# Side-chain preferences of a minibinder against a Rhodospirillales aldolase

The binder covered a largely helical surface of an aldolase from Rhodospirillales, where exposed aromatic and aliphatic side chains lay among charged ones.

Target sequence, possibly a single domain of the protein: MAADKTKSHTHEREHAHREEADFKRLARRNKLFGLWAAKELGYDGEAADAYARDVIYSDLDEPGEDDMFRKVTADFERHGKKVSRDTLMQKLAESMHKAEAEK

Starting 92-residue minibinder: MSAEEELKELKREFNRATRRLVRKWRRRDRNGDESGDEDIEELIERLGDLGRKGKNVMKELGKDPDEESRKIFRDMEFMLATIEELAEDEDQ

In silico complex, binder last:
């Protein structure tokens, strides 16, 4: 399927609009991921919320998932727990599904 | 200054403001100290302004901006969306 310039321009506008909506879902995904990790660490209420925010702060330092995963892995280890990258990826995907389903 | 250079400068300014915001948020989260709340609001407003300036620069770059400029702008937009999500969670 070859796009001419007019179709390519329309697709770029639609991609930009979808990317904006995607960014909001990704931000919500990261919040839900942080809340999952907080619960595993035994936090609840305001402590869980504060932990989830701190997970998100690590993503703001550098784009990408690696800083969040490093932080969560280190926090789990301090609590005597081990978590694999595969598990982190699975929980991140579950969080994305939840973010997409909310409202 | 070229549009590409302007966008890079906006990104550096955005990154600095974001780091300041995160430091203030972390302090508040640890200590419960709300004395910096007006600074937080000002930083969020400044980040929104930088995002708008970035949009204007992208318009100057035209229909096919280079890959680096696209990435810079997408990163700013994602970071701003994340900041807005964090700010909306503050019910106080």
């Amino acid at each position: 399927m070859a796009a001419d310039k007019t179709k390519s321009h329309t697709h770029e506008r639609e991609h930009a609009h979808r990317e904006e909506a995607d960014f909001k879902r990704l931000a919500r995904r990261n919040k839900l991921f942080g809340l999952w990790a907080a619960k595993e660490l035994g936090y609840d209420g305001e402590a869980a919320d504060a932990y989830a925010r701190d997970v998100i702060y690590s993503d703001l330092d550098e784009p990408g998932e690696d800083d969040m995963f490093r932080k969560v892995t280190a926090d789990f280890e301090r609590h005597g727990k081990k978590v694999s990258r595969d598990t982190l990826m699975q929980k991140l995907a579950e969080s994305m599904h939840k973010a997409e389903a909310e409202k | 200054m070229s549009a590409e250079e302007e966008l890079k400068e906006l990104k550096r300014e955005f990154n600095r403001a974001t780091r300041r915001l995160v430091r203030k948020w972390r302090r508040r989260d640890r200590n419960g100290d709300e004395s910096g709340d007006e600074d937080i609001e000002e930083l969020i407003e400044r980040l929104g302004d930088l995002g708008r300036k970035g949009k204007n620069v992208m318009k100057e770059l035209g229909k096919d901006p280079d890959e680096e400029s696209r990435k810079i702008f997408r990163d700013m937009e994602f970071m701003l969306a994340t900041i807005e999500e964090l700010a909306e969670d503050e019910d106080q």

Binder helix 1 rested against target Y57 and L60, with salt bridges to R53 and D54. Helix 3 extended from target F23 and L26 across to I56, Y57 and L60. All structures and changes in binding described here were predicted, and none was measured. Each candidate was made from the best design so far, the incumbent, and its mutations were carried forward only if it replaced that design.

## The middle of helix 3

The first candidate carried R74H, at a binder arginine that lay against target F23. When it was introduced into the starting design, predicted binding held steady. Histidine also met F23, suggesting that this contact did not require arginine.

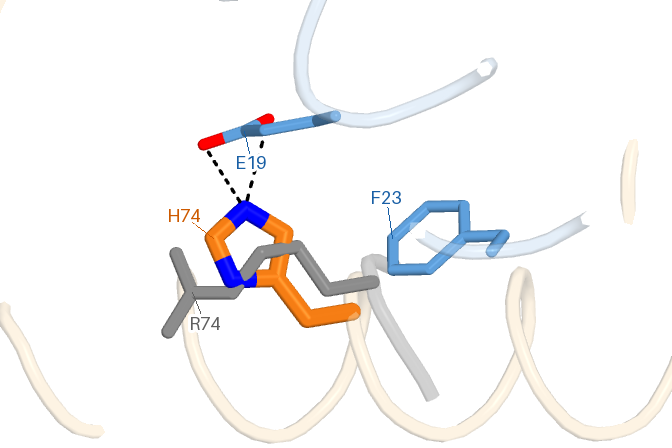
R74H beside target E19 and F23, with the old side chain gray, the new one orange and target residues blue. Here and below, any dashes link polar atoms that lie close in one sampled model; a bond that most other predictions lack is treated as absent in the text.

Binder T82 rested on target L60. It was T82S that was evaluated next, and the result was a tighter predicted binder, which became the incumbent. Serine only grazed target A27, I56 and L60. Removing the methyl group may have eased crowding, although the contacts alone did not explain the gain.

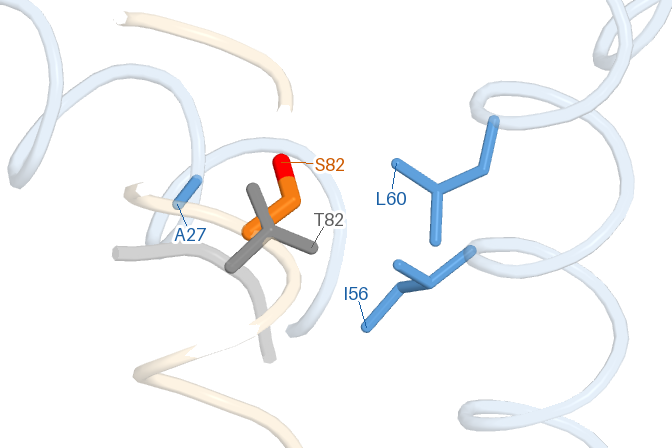
T82S with target A27, I56 and L60.

D75S/E77D altered an aspartate touching target P63 and a glutamate that lay on target F23, near the like-charged E20. The mutant was expected to bind far less avidly than the incumbent. S75 had no lasting contact, D77 still met F23, and binder E85 lost a salt bridge to target K31. These losses may have outweighed any relief of repulsion, but neither mutation was tested alone.

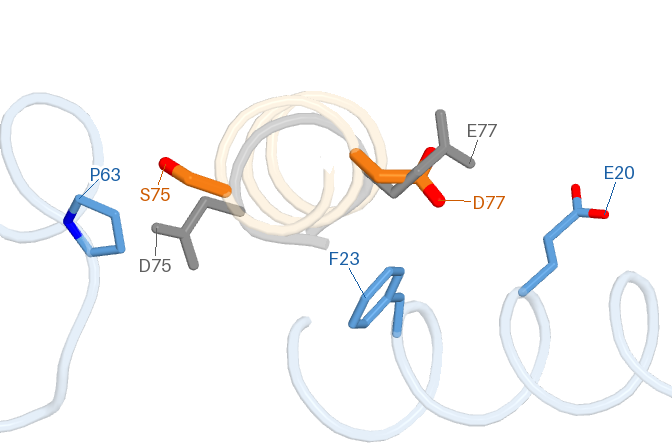
E77D and D75S with target E20, F23 and P63.

In F78I/L86A, the original phenylalanine contacted target F23 and L26, and the leucine contacted R53, I56 and Y57. The pair appeared detrimental to modelled binding. I78 kept its partners, whereas A86 merely brushed Y57. The binder shifted, gaining polar links from its N15 and R19 to the target's L60 backbone and D61, while its R26 and D29 lost contact with Y57. Reduced hydrophobic bulk at either position could have prompted the rearrangement.

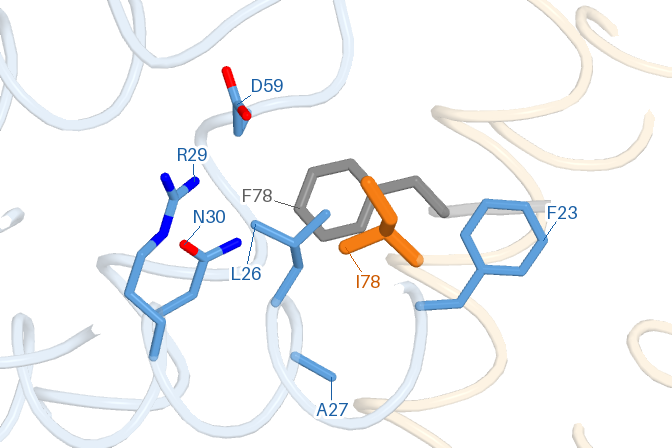
F78I with target F23, L26, A27, R29, N30 and D59.

## Helix 1 and the surface around target Y57

D29P/F78L replaced an aspartate that formed a salt bridge with target R53 and a hydrogen bond with Y57, along with the ring lying on target F23 and L26. In short, much worse binding was predicted. P29 made no stable contact, L78 retained only L26, and binder R26 lost its bridge to target D54. Proline may also have distorted helix 1, though the two mutations' effects could not be separated.

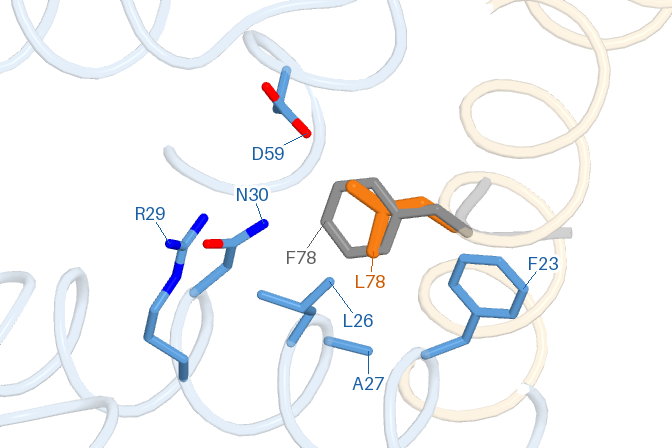
F78L with target F23, L26, A27, R29, N30 and D59.

Binder R26 paired with target D54 and D61 and leaned on Y57. When R26F was introduced into the incumbent, predicted binding declined sharply. The binder could not be placed reliably on the target, plausibly because phenylalanine offered the acidic residues no complementary charge.

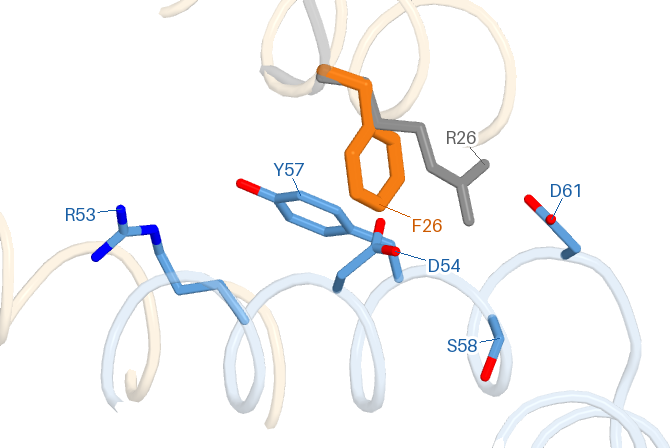
R26F laid onto the earlier design's pose, with target R53, D54, Y57, S58 and D61.

R26L/R74S removed the same arginine together with binder R74, which then bridged to target E19 and touched F23. On evaluation, this was a far looser predicted binder than the incumbent, with no dependable binding geometry. Loss of charge at position 26 was again a likely cause, although R74S may have contributed.

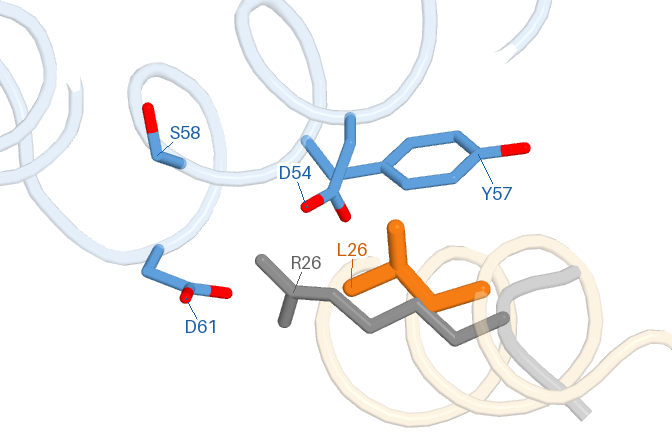
R26L laid onto the earlier design's pose, with target D54, Y57, S58 and D61.

R26Y put a hydroxyl-bearing ring in place of the arginine that engaged target D54, Y57 and D61. The mutant was expected to bind much less avidly than the incumbent. Tyrosine preserved the Y57 contact but neither salt bridge. Together, the substitutions at this position suggested that packing could not replace charge pairing.

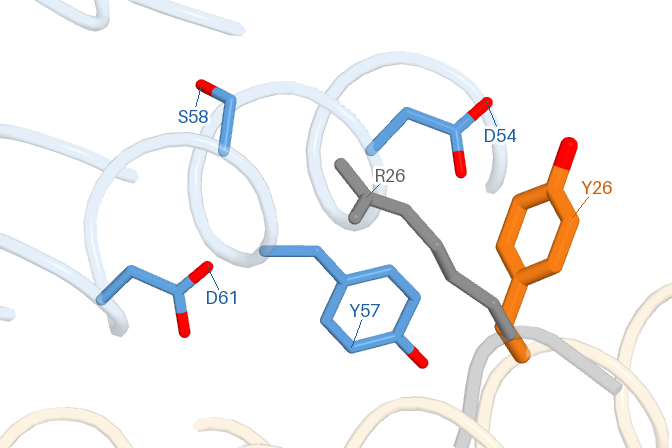
R26Y with target D54, Y57, S58 and D61.

## The binder's C-terminal region and target K31

K59F/E85L combined a change at a helix 2 lysine lacking stable target contact with one at a glutamate that lay against, and formed salt bridges with, target R28 and K31. In this variant, predicted recognition of the target was better, and it became the incumbent, retaining T82S. L85 settled against target A27 and K31, and binder A81 gained contact with target K24. Leucine may have suited the alanine methyl and the hydrocarbon stem of lysine. F59 remained off the interface, but its contribution was not isolated.

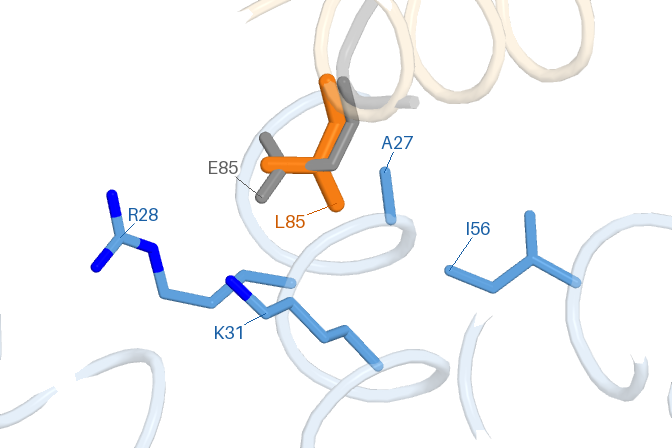
E85L with target A27, R28, K31 and I56.

A81L/Q92F enlarged an alanine lying against target F23 and K24 and replaced the terminal glutamine, which had no persistent partner. The pair appeared detrimental to computed binding. L81 kept the same neighbours, and F92 reached target K31, D49, A52, R53 and I56. The added contacts did not explain the decline, although crowding at position 81 was one possibility.

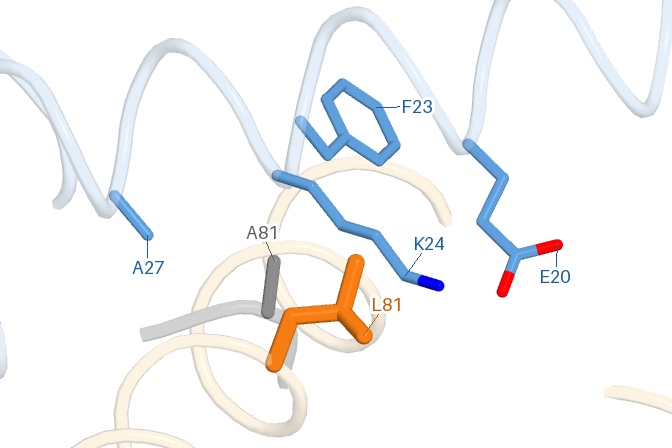
A81L with target E20, F23, K24 and A27.

D89E lengthened a binder loop residue that had no stable target contact in the incumbent. The prediction, in brief, was likely no change. E89 formed a salt bridge with target K31, while the binder's own R28 came near the like-charged target R53. These effects may have cancelled, or the bridge may have been worth little in competition with water.

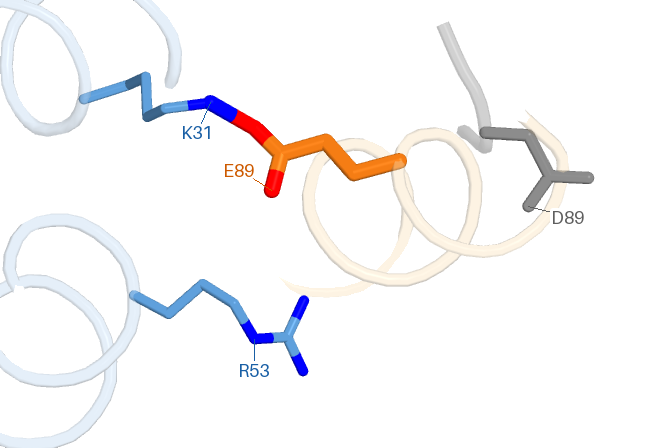
D89E with target K31 and R53.

Binder I83 contacted target L60, and L85 contacted target A27 and K31. When I83P/L85F was introduced, predicted binding fell steeply, and no trustworthy arrangement of the complex emerged. Proline lacks the backbone hydrogen-bond donor needed within a helix and probably disrupted helix 3, though this candidate could not separate that effect from the larger side chain at 85.

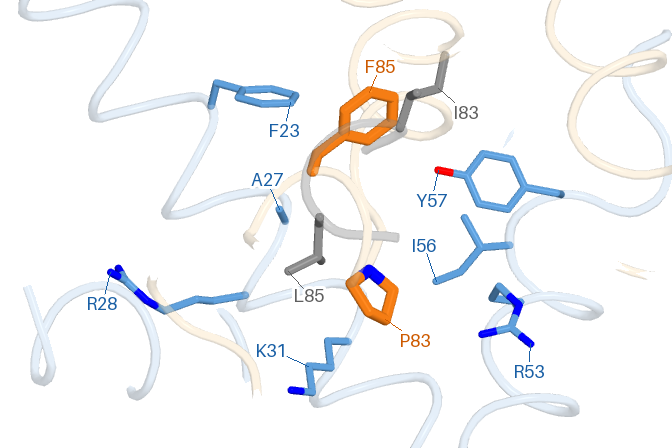
L85F and I83P with target F23, A27, R28, K31, R53, I56 and Y57.

## Contacts at target L60 and E20

M79R replaced a methionine resting on target L60. The resulting design was predicted to be about as tight a binder as the incumbent. Arginine kept that contact and added a hydrogen bond to the L60 backbone. Its long aliphatic segment probably stood in for methionine, while the new bond may only have repaid the cost of shedding water.

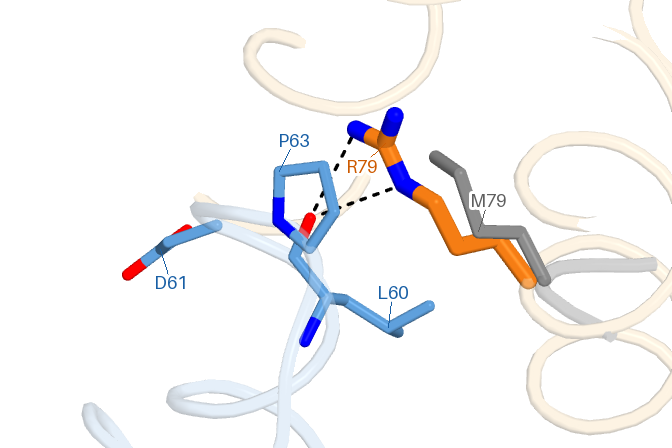
M79R with target L60, D61 and P63.

K55S removed a helix 2 lysine paired with target E20. The mutant was expected to bind much as the incumbent did. Serine made no lasting target contact, so this salt bridge seemed dispensable, unlike those of binder R26.

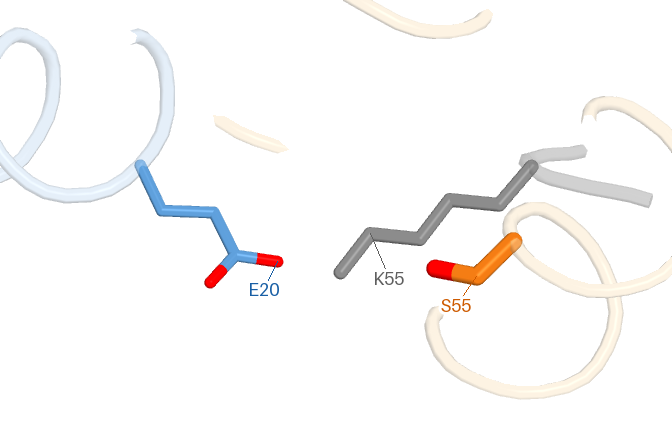
K55S with target E20.

## Helix 3 near target I56, and its flanks

F73Y/L86V changed a phenylalanine without a steady target partner and the leucine lying against target R53, I56 and Y57. The pair appeared inconsequential for predicted binding. Y73 stayed unengaged, and V86 kept R53 and I56 but lost Y57. A somewhat smaller hydrophobic residue apparently sufficed at 86, at least in this combination.

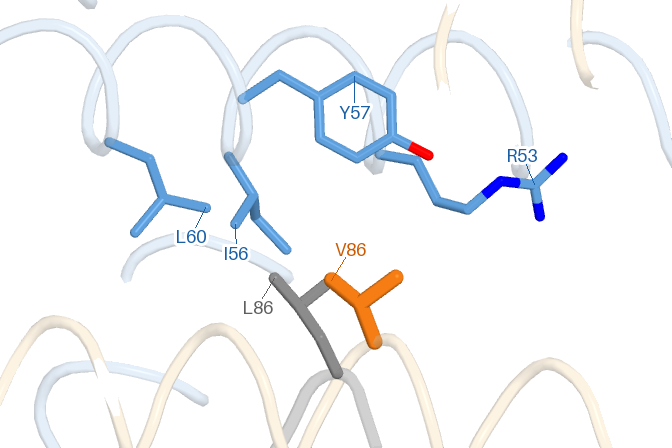
L86V with target R53, I56, Y57 and L60.

L86D placed a carboxylate at the same site beside target R53, I56 and Y57. In this variant, modelled recognition of the target was far poorer. D86 formed salt bridges with target K31 and R53, but the binder shifted. Its N15 and R19 engaged target D61, while its V22 left L60 and its R26 and D29 lost Y57. The new charge pairs apparently could not compensate for the lost hydrophobic packing and the disturbance of helix 1 contacts.

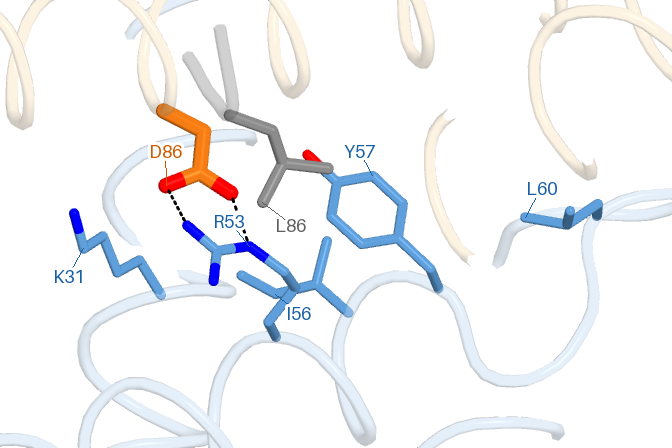
L86D with target K31, R53, I56, Y57 and L60.

L85F, now on its own, enlarged the leucine touching target A27 and K31. Put briefly, the prediction was worse binding. Phenylalanine kept both neighbours and also reached target R28 and I56, so a poorer fit of the rigid ring seemed likelier than a shortage of contact. The decline was smaller than with I83P/L85F, consistent with an additional penalty from proline.

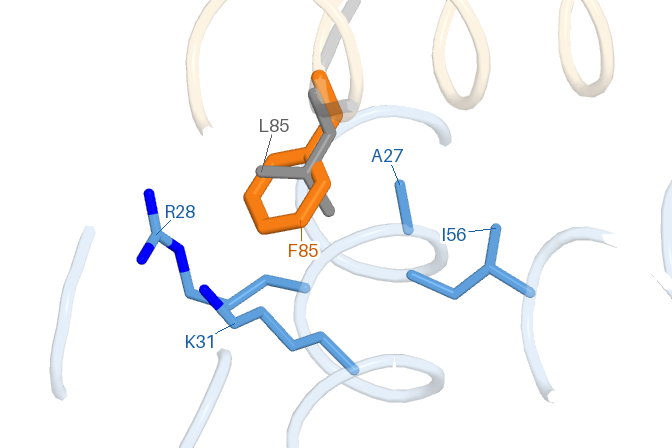
L85F with target A27, R28, K31 and I56.

Neither F73 nor Q92 of the binder touched the target consistently. When F73Y/Q92P was introduced into the incumbent, predicted binding held steady. Both new residues stayed clear of the target, although binder R28 again approached target R53. Proline was probably tolerated here because it lay at the chain end, outside the helix.

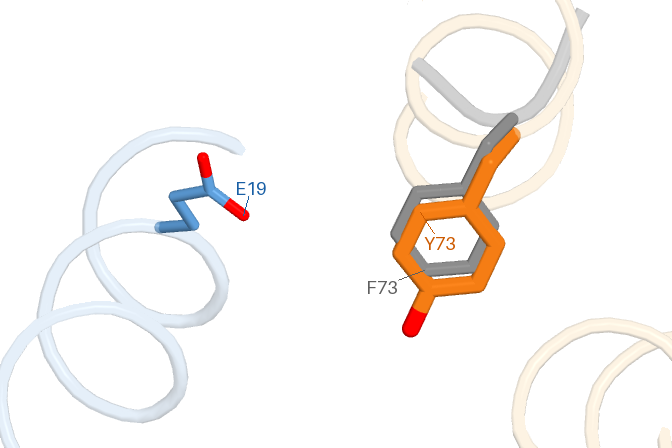
F73Y with target E19.

## The whole interface

The best design carried K59F/T82S/E85L. It was predicted to bind far better than the starting design, and its interface was modelled with confidence.

Final sequence: MSAEEELKELKREFNRATRRLVRKWRRRDRNGDESGDEDIEELIERLGDLGRKGKNVMFELGKDPDEESRKIFRDMEFMLASIELLAEDEDQ

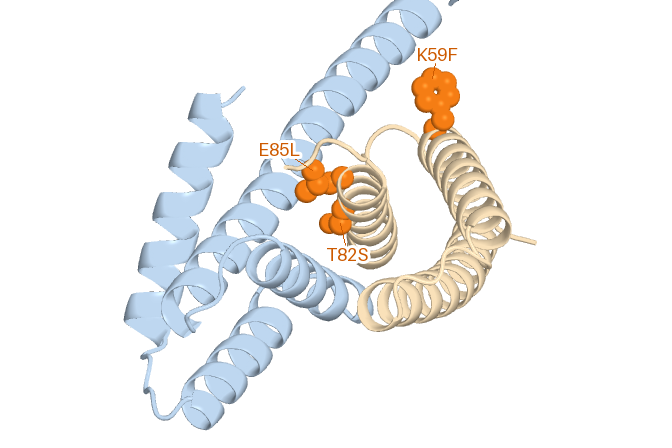
The final complex, with the target pale blue, the binder pale orange and side chains that differ from the start as orange spheres.

The predictions favored a binder that covered the target's hydrophobic patches and kept selected charge pairs. On helix 1, T18, V22 and W25 covered target Y57 and L60, though these positions were never varied. Arginine at 26, paired with target D54, was strongly preferred over aromatic or aliphatic replacements. D29 engaged target R53 and Y57 but was changed only alongside another mutation.

On helix 3, the predictions favored serine over threonine at 82, leucine over phenylalanine at 85, and an aliphatic residue such as leucine or valine at 86. Paired mutations gave weaker support for keeping D75, E77, an aromatic F78 against target F23 and L26, a small A81, and I83 against target L60. Positions 55, 73, 74, 79 and 89 each tolerated a substitution. The predictions argued against removing the positive charge at 26, placing an acid at 86 or putting proline within the contacting helices, and extra contacts alone were no sign of better predicted binding.